# Side-chain swaps in a minibinder against the ribonuclease P protein

The starting design was an 84-residue minibinder that lay against its target through its first helix, its first strand and the loop after that strand. The target was the protein component of ribonuclease P from Betaproteobacteria. All structures and changes in binding described here are computational predictions rather than experimental observations.

Target sequence: MLKTDEFSSVFSLRQQRSNVFFQVYVRPNGLDHPRVGLVVGKKVAKRAVRRNYIKRCVREWFRLNQQQLGGVDYVVRAKLAFTRAQRDEAVTALSALFAKLARCHASSSS

Starting binder sequence: MKLKELLKAFESASDFLNDLFDFLEENPEYRAYVSNLPMDLDKVKGVDYSYDSKKGILLVSWEDEDGNRQEGFAVYIEKEEEEQ

The binder's helix covered target Leu13, Tyr25, Val39 and Val75, and directed Asn18, Asp22 and Glu25 toward target Arg77. The strand paired with the backbone of target Phe11 and Leu13. In the loop, binder Leu37 and Met39 rested on target Phe11, while Asp42 formed salt bridges with target Lys55 and Arg59. Each trial made one swap in the running best, initially this design.

## 1. L20N

The helix swap L20N gave a large predicted loss. Binder Leu20 had rested against target Leu13, and with asparagine there the binder could not be placed reliably. A polar amide is probably a poor partner for that leucine, though it may also have unsettled the binder's own helix.

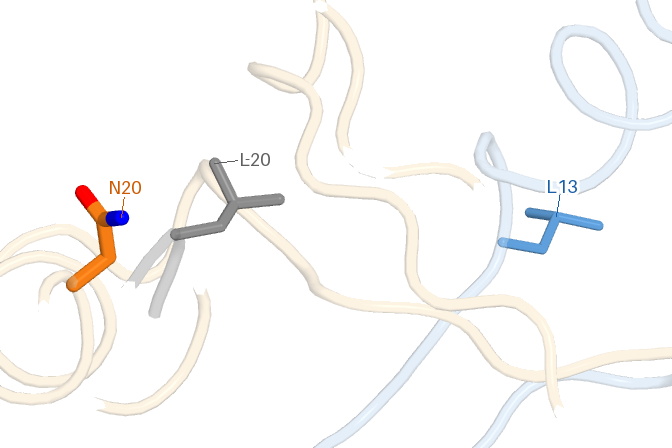
L20N beside target Leu13, with the old side chain in gray, the new one in orange and the target in blue. Each close-up shows one of several predicted models, with close polar atoms joined by dashes; the text follows the consensus of the predictions, so the two can differ.

## 2. E11D

E11D left the modelled interaction about as strong as before. Binder Glu11, in a loop ahead of the helix, formed a salt bridge with target Lys42, and the shorter aspartate kept both the charge and the bridge. The starting design remained the running best.

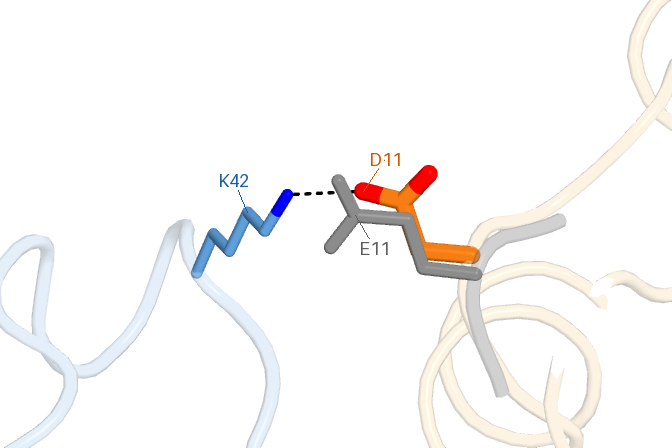
E11D with target Lys42.

## 3. A32G

With A32G, in the first strand, the modelled interaction got weaker. Glycine preserved the backbone hydrogen bond to target Leu13. Elsewhere, binder Leu37 reached target Val75, but contacts with target Gly37, Leu38 and Asp73 were lost. Glycine's flexibility may have loosened the strand and the loop that follows it.

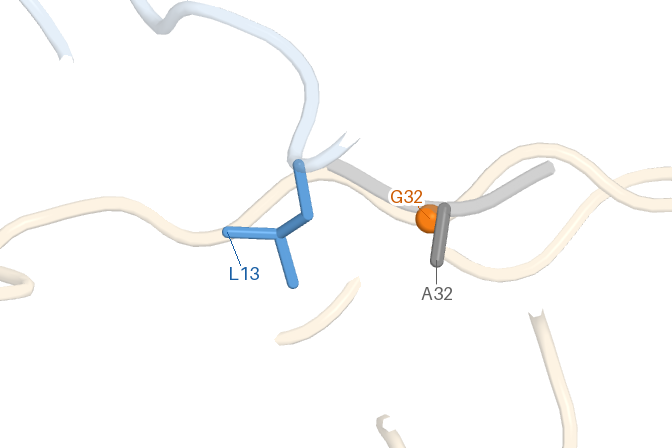
A32G next to target Leu13.

## 4. F21M

F21M produced a better predicted binder and was carried forward. From the helix, binder Phe21 had touched target Leu13, Tyr25, Val75 and Arg77. Methionine kept only Tyr25 and Arg77, and the salt bridge from binder Glu80 to target Arg14 also disappeared. The contacts alone do not explain the gain, but a slimmer, flexible side chain may fit this spot more comfortably than a rigid ring.

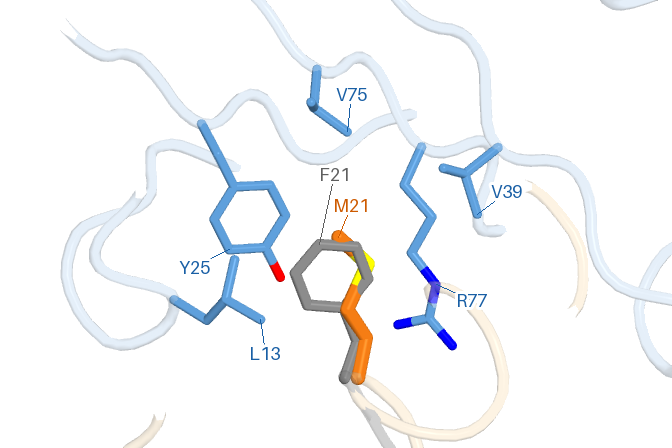
F21M among target Leu13, Tyr25, Val39, Val75 and Arg77.

## 5. E11G

E11G was predicted to be harmful. In the new running best, binder Glu11 only grazed target Lys42, and glycine made no lasting contact, although binder Glu80 regained its bridge to target Arg14. With so little direct contact removed, added loop flexibility is a possible cause.

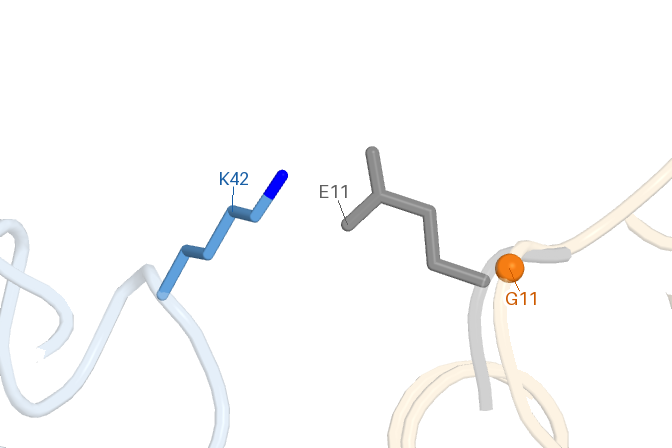
E11G near target Lys42.

## 6. E78D

Shortening an acidic side chain in the fifth strand, E78D, brought a predicted loss. Neither residue held a steady contact with the target, and the only contact change was the return of the bridge between binder Glu80 and target Arg14. The interface offers no explanation for this result.

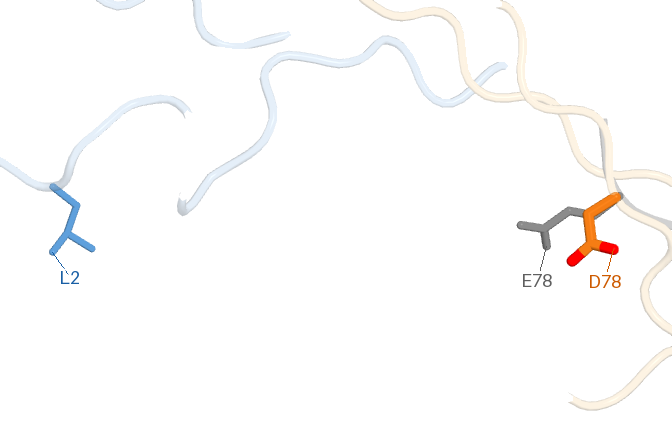
E78D shown with target Leu2.

## 7. M21W

The modelled interaction became much weaker with M21W. Tryptophan kept methionine's contacts with target Tyr25 and Arg77, added Leu13, Val39 and Val75, and hydrogen-bonded to Tyr25. The binder's Glu80 bridge returned too. However, binder Asn18, one helical turn away, lost its contact with target Val39 and a backbone hydrogen bond with Arg77. Methionine, phenylalanine and tryptophan fared progressively worse as they grew, which suggests that bulk here crowds the helix against the target.

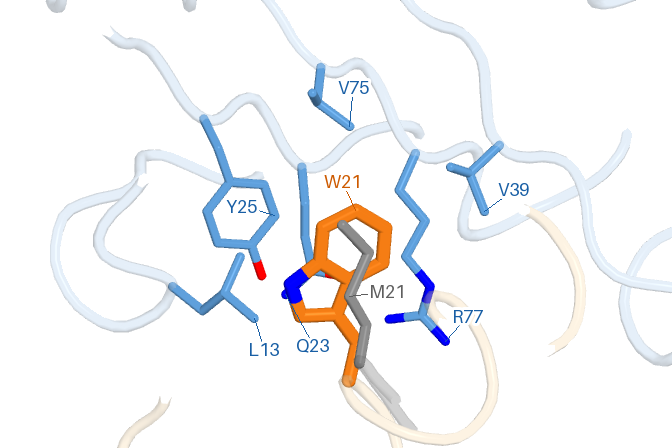
M21W surrounded by target Leu13, Gln23, Tyr25, Val39, Val75 and Arg77.

## 8. L41E

L41E made a far poorer predicted binder. In the binder's loop, Leu41 had lain against target Gly37 and Leu38, whereas glutamate merely brushed Lys55. The binder shifted, gaining polar contacts with target Lys42, Lys43 and Arg59 but losing hydrogen bonds with Leu38 and Arg27 and a contact with Val39. A charged group probably could not occupy the leucine's close-packed site, and the new salt bridges did not compensate.

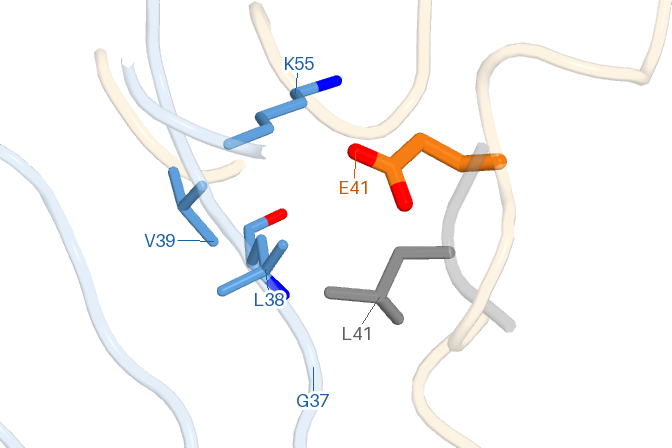
L41E with target Gly37, Leu38, Val39 and Lys55.

## 9. E25H

A predicted loss followed E25H, late in the helix. Binder Glu25 had hydrogen-bonded to target Gln23 and formed a salt bridge with Arg77. Histidine held neither, and the backbone hydrogen bond between binder Asn18 and target Arg77 also went. A mostly neutral ring appears unable to replace the carboxylate beside this arginine.

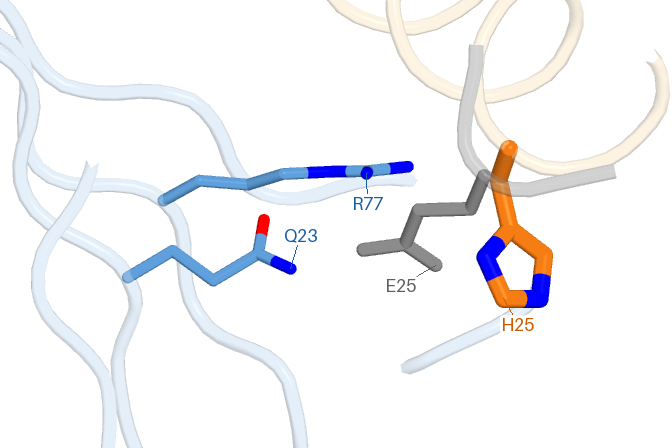
E25H beside target Gln23 and Arg77.

## 10. E25K

Reversing the same charge with E25K was predicted to be very harmful. The swap removed the acid that had engaged target Gln23 and Arg77, and no dependable binding arrangement emerged. Repulsion between lysine and Arg77 would explain why it fared worse than histidine.

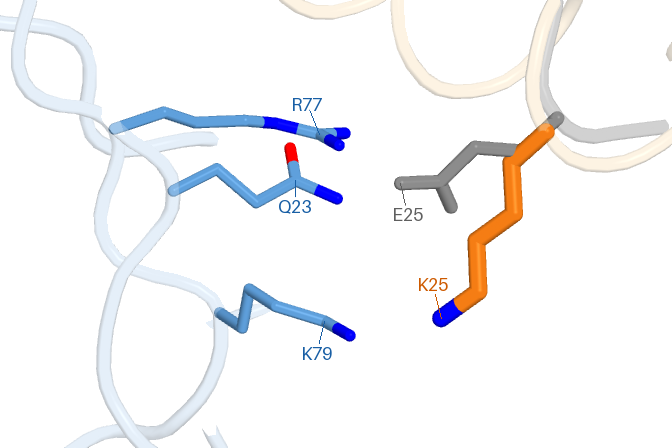
E25K laid onto the earlier design's pose, with target Gln23, Arg77 and Lys79.

## 11. M39Y

M39Y caused a large predicted loss. Binder Met39 had reached from the loop to target Phe11, Arg35, Val36 and Asp73, but the tyrosine variant's position on the target was uncertain. A rigid aromatic ring may be unable to fit a space that methionine can bend into.

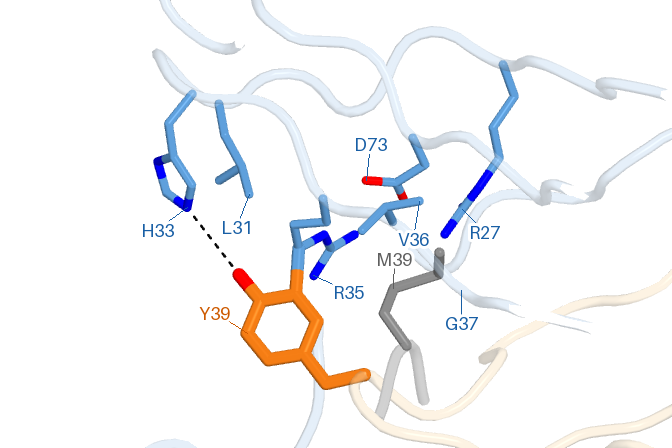
M39Y with target Arg27, Leu31, His33, Arg35, Val36, Gly37 and Asp73.

## 12. R31E

R31E, in the first strand, made the modelled interaction much weaker. Binder Arg31 had lain against target Arg14 despite their like charges. Glutamate kept that contact and added a salt bridge, so the contacts do not account for the loss. The arginine may have a role within the binder, and an apparent charge mismatch was a poor guide here.

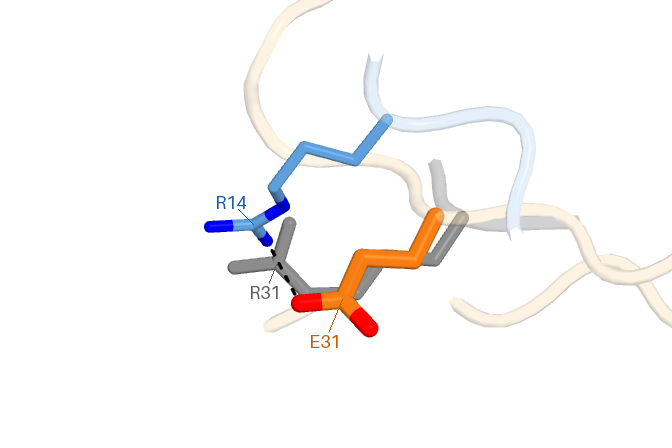
R31E next to target Arg14.

## 13. N18D

The N18D variant was a poorer predicted binder. Like binder Asn18, aspartate touched target Val39 and Gly41 and kept the backbone hydrogen bond with Arg77, while the other hydrogen bond to Arg77 became a salt bridge. One possible reason for the loss is that stripping water from a charge at this packed helix position cost more than the bridge returned.

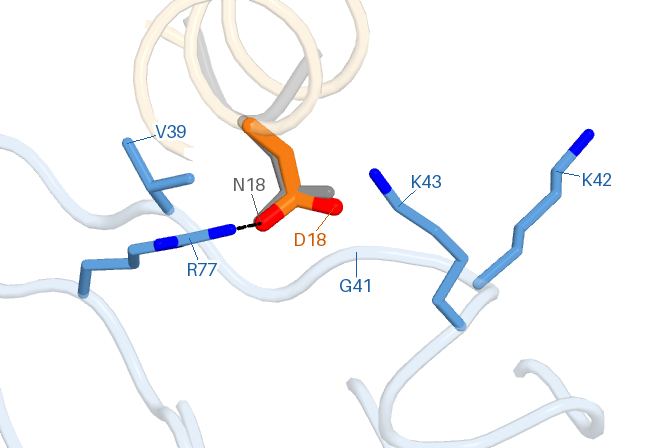
N18D among target Val39, Gly41, Lys42, Lys43 and Arg77.

## 14. M39E

M39E was predicted to be strongly harmful. The methionine's packing gave way to glancing contacts with target Val36, Gly37 and Leu38. As with L41E, binder aspartates picked up target Lys42, Lys43 and Arg59, while contacts with Val39 and Arg27 were lost. A carboxylate probably suits neither the nonpolar ring of target Phe11 nor the like charge of Asp73.

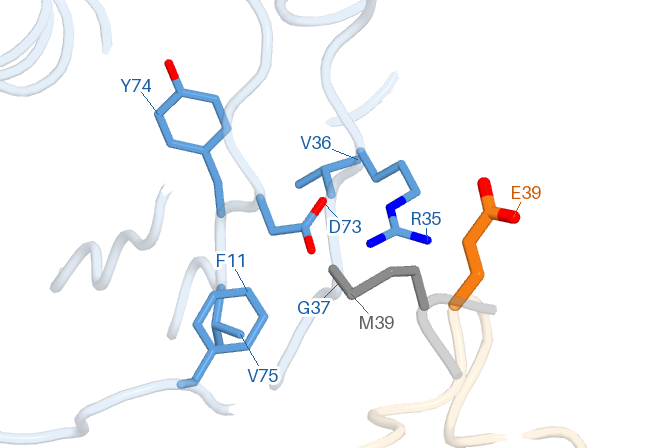
M39E with target Phe11, Arg35, Val36, Gly37, Asp73, Tyr74 and Val75.

## 15. Y33L

Y33L led to a large predicted loss. Binder Tyr33, in the first strand, had covered target Val10 and Ser12 and hydrogen-bonded to Arg14. Leucine kept the packing but not the bond. Binder Arg31 also came away from target Arg14, and binder Leu37 lost its backbone bond with target Arg27, while new contacts formed at target Lys42 and Lys43. The tyrosine may help hold the strand in place.

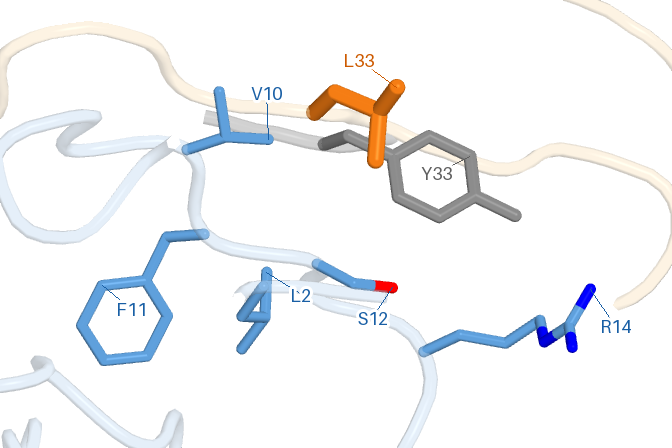
Y33L near target Leu2, Val10, Phe11, Ser12 and Arg14.

## 16. R31L

The modelled interaction weakened with R31L. Leucine still touched target Arg14, without the like charge, and binder Glu80 regained its bridge to that residue. Again the contacts leave the loss unexplained. Since both an acidic and a nonpolar replacement fell short, arginine may matter to the binder's own structure.

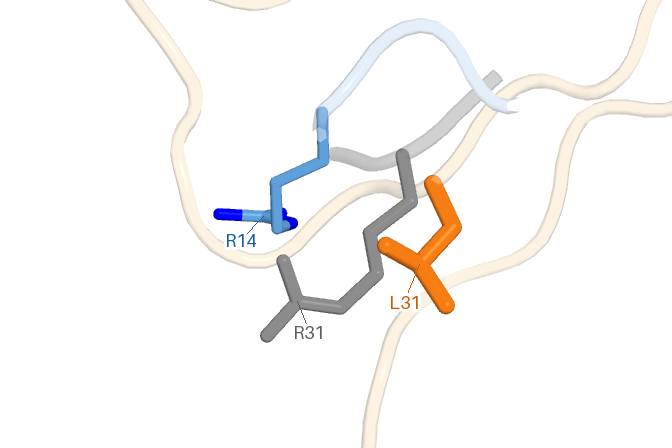
R31L beside target Arg14.

## 17. L41Y

L41Y yielded a poorer predicted binder. Tyrosine stayed on target Gly37 but traded packing against Leu38 for a hydrogen bond to its backbone. Binder Ser14 lost its own bond to that backbone, and binder Asn18 left target Gly41. The larger side chain seems to have displaced existing contacts, though it was tolerated better than glutamate.

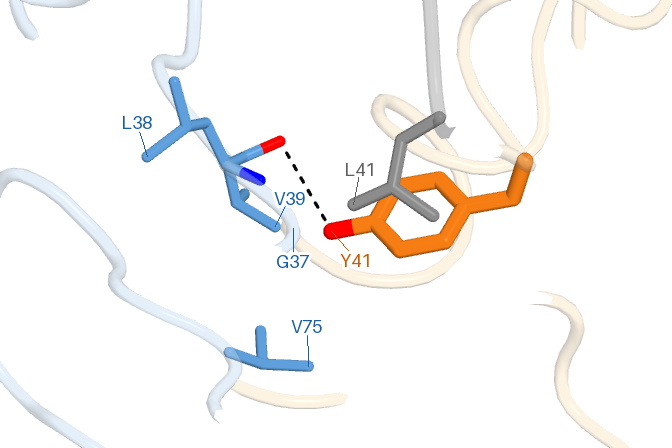
L41Y with target Gly37, Leu38, Val39 and Val75.

## 18. Y33S

Y33S was predicted to be harmful. Serine only skimmed target Val10, Phe11 and Ser12, giving up the tyrosine's packing and its hydrogen bond to Arg14. Both replacements at this position lost that bond, which may explain their shared direction. Serine nevertheless cost less than leucine, so the amount of packing cannot be the whole explanation.

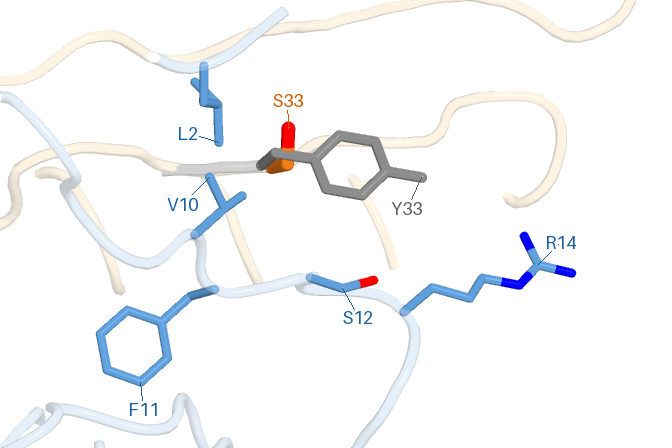
Y33S alongside target Leu2, Val10, Phe11, Ser12 and Arg14.

## 19. E11D

E11D, now made in the design carrying Met21, gave a predicted gain and became the running best. Binder Glu11 had scarcely reached target Lys42, and aspartate had no steady target contact. Binder Glu80 recovered its bridge to target Arg14, but that had also happened in several weaker variants, so the contacts do not settle the cause. The same swap had been neutral in trial 2, suggesting that its effect depended on the residue at position 21.

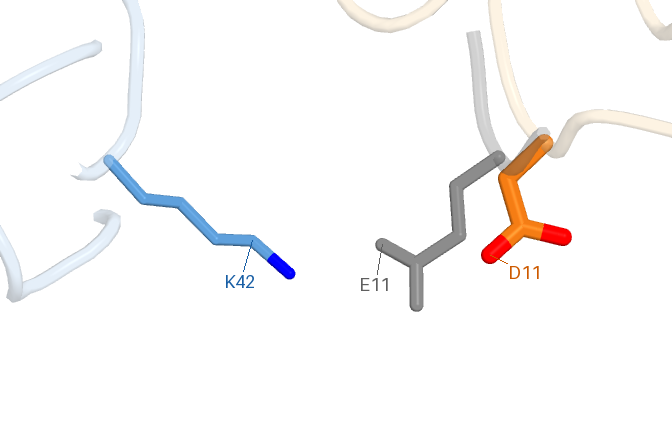
E11D in the Met21 design, with target Lys42.

## The final design and what the target favors

The best design overall carried F21M and E11D. It was a far better predicted binder than the start, and its interface was modelled with confidence.

Final binder sequence: MKLKELLKAFDSASDFLNDLMDFLEENPEYRAYVSNLPMDLDKVKGVDYSYDSKKGILLVSWEDEDGNRQEGFAVYIEKEEEEQ

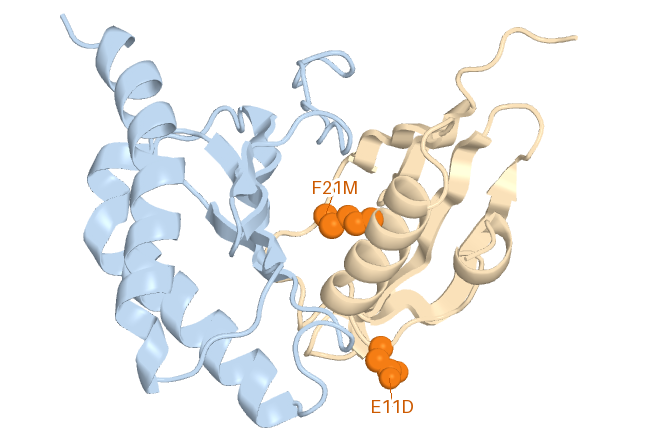
The whole final complex, with the target in pale blue, the binder in pale orange and the side chains changed by E11D and F21M as orange spheres.

On the binder's helix, the predictions favor a nonpolar Leu20 against target Leu13 and a flexible Met21, rather than an aromatic ring, against target Tyr25 and Arg77. Around that arginine they favor a neutral amide at position 18 and an acid at position 25. Binder Asp22 also bridged to it, but was never varied.

Along the strand, they favor backbone pairing through binder Ala32 and Val34, with Tyr33 over target Val10 and Ser12 and Arg31 retained beside target Arg14. In the following loop, they favor nonpolar, nonaromatic side chains: Met39 against target Phe11 and Val36, and Leu41 against target Gly37 and Leu38. At the periphery, they prefer Asp11 in the presence of Met21, and Glu78 left unchanged.

The predictions argue against glycine at binder positions 11 and 32, added bulk at 21, 39 and 41, and positive charge at 25. Although the target site is rich in arginine and lysine, new acids at 18, 31, 39 and 41 all weakened the modelled interaction, so extra salt bridges were no substitute for side chains that fit.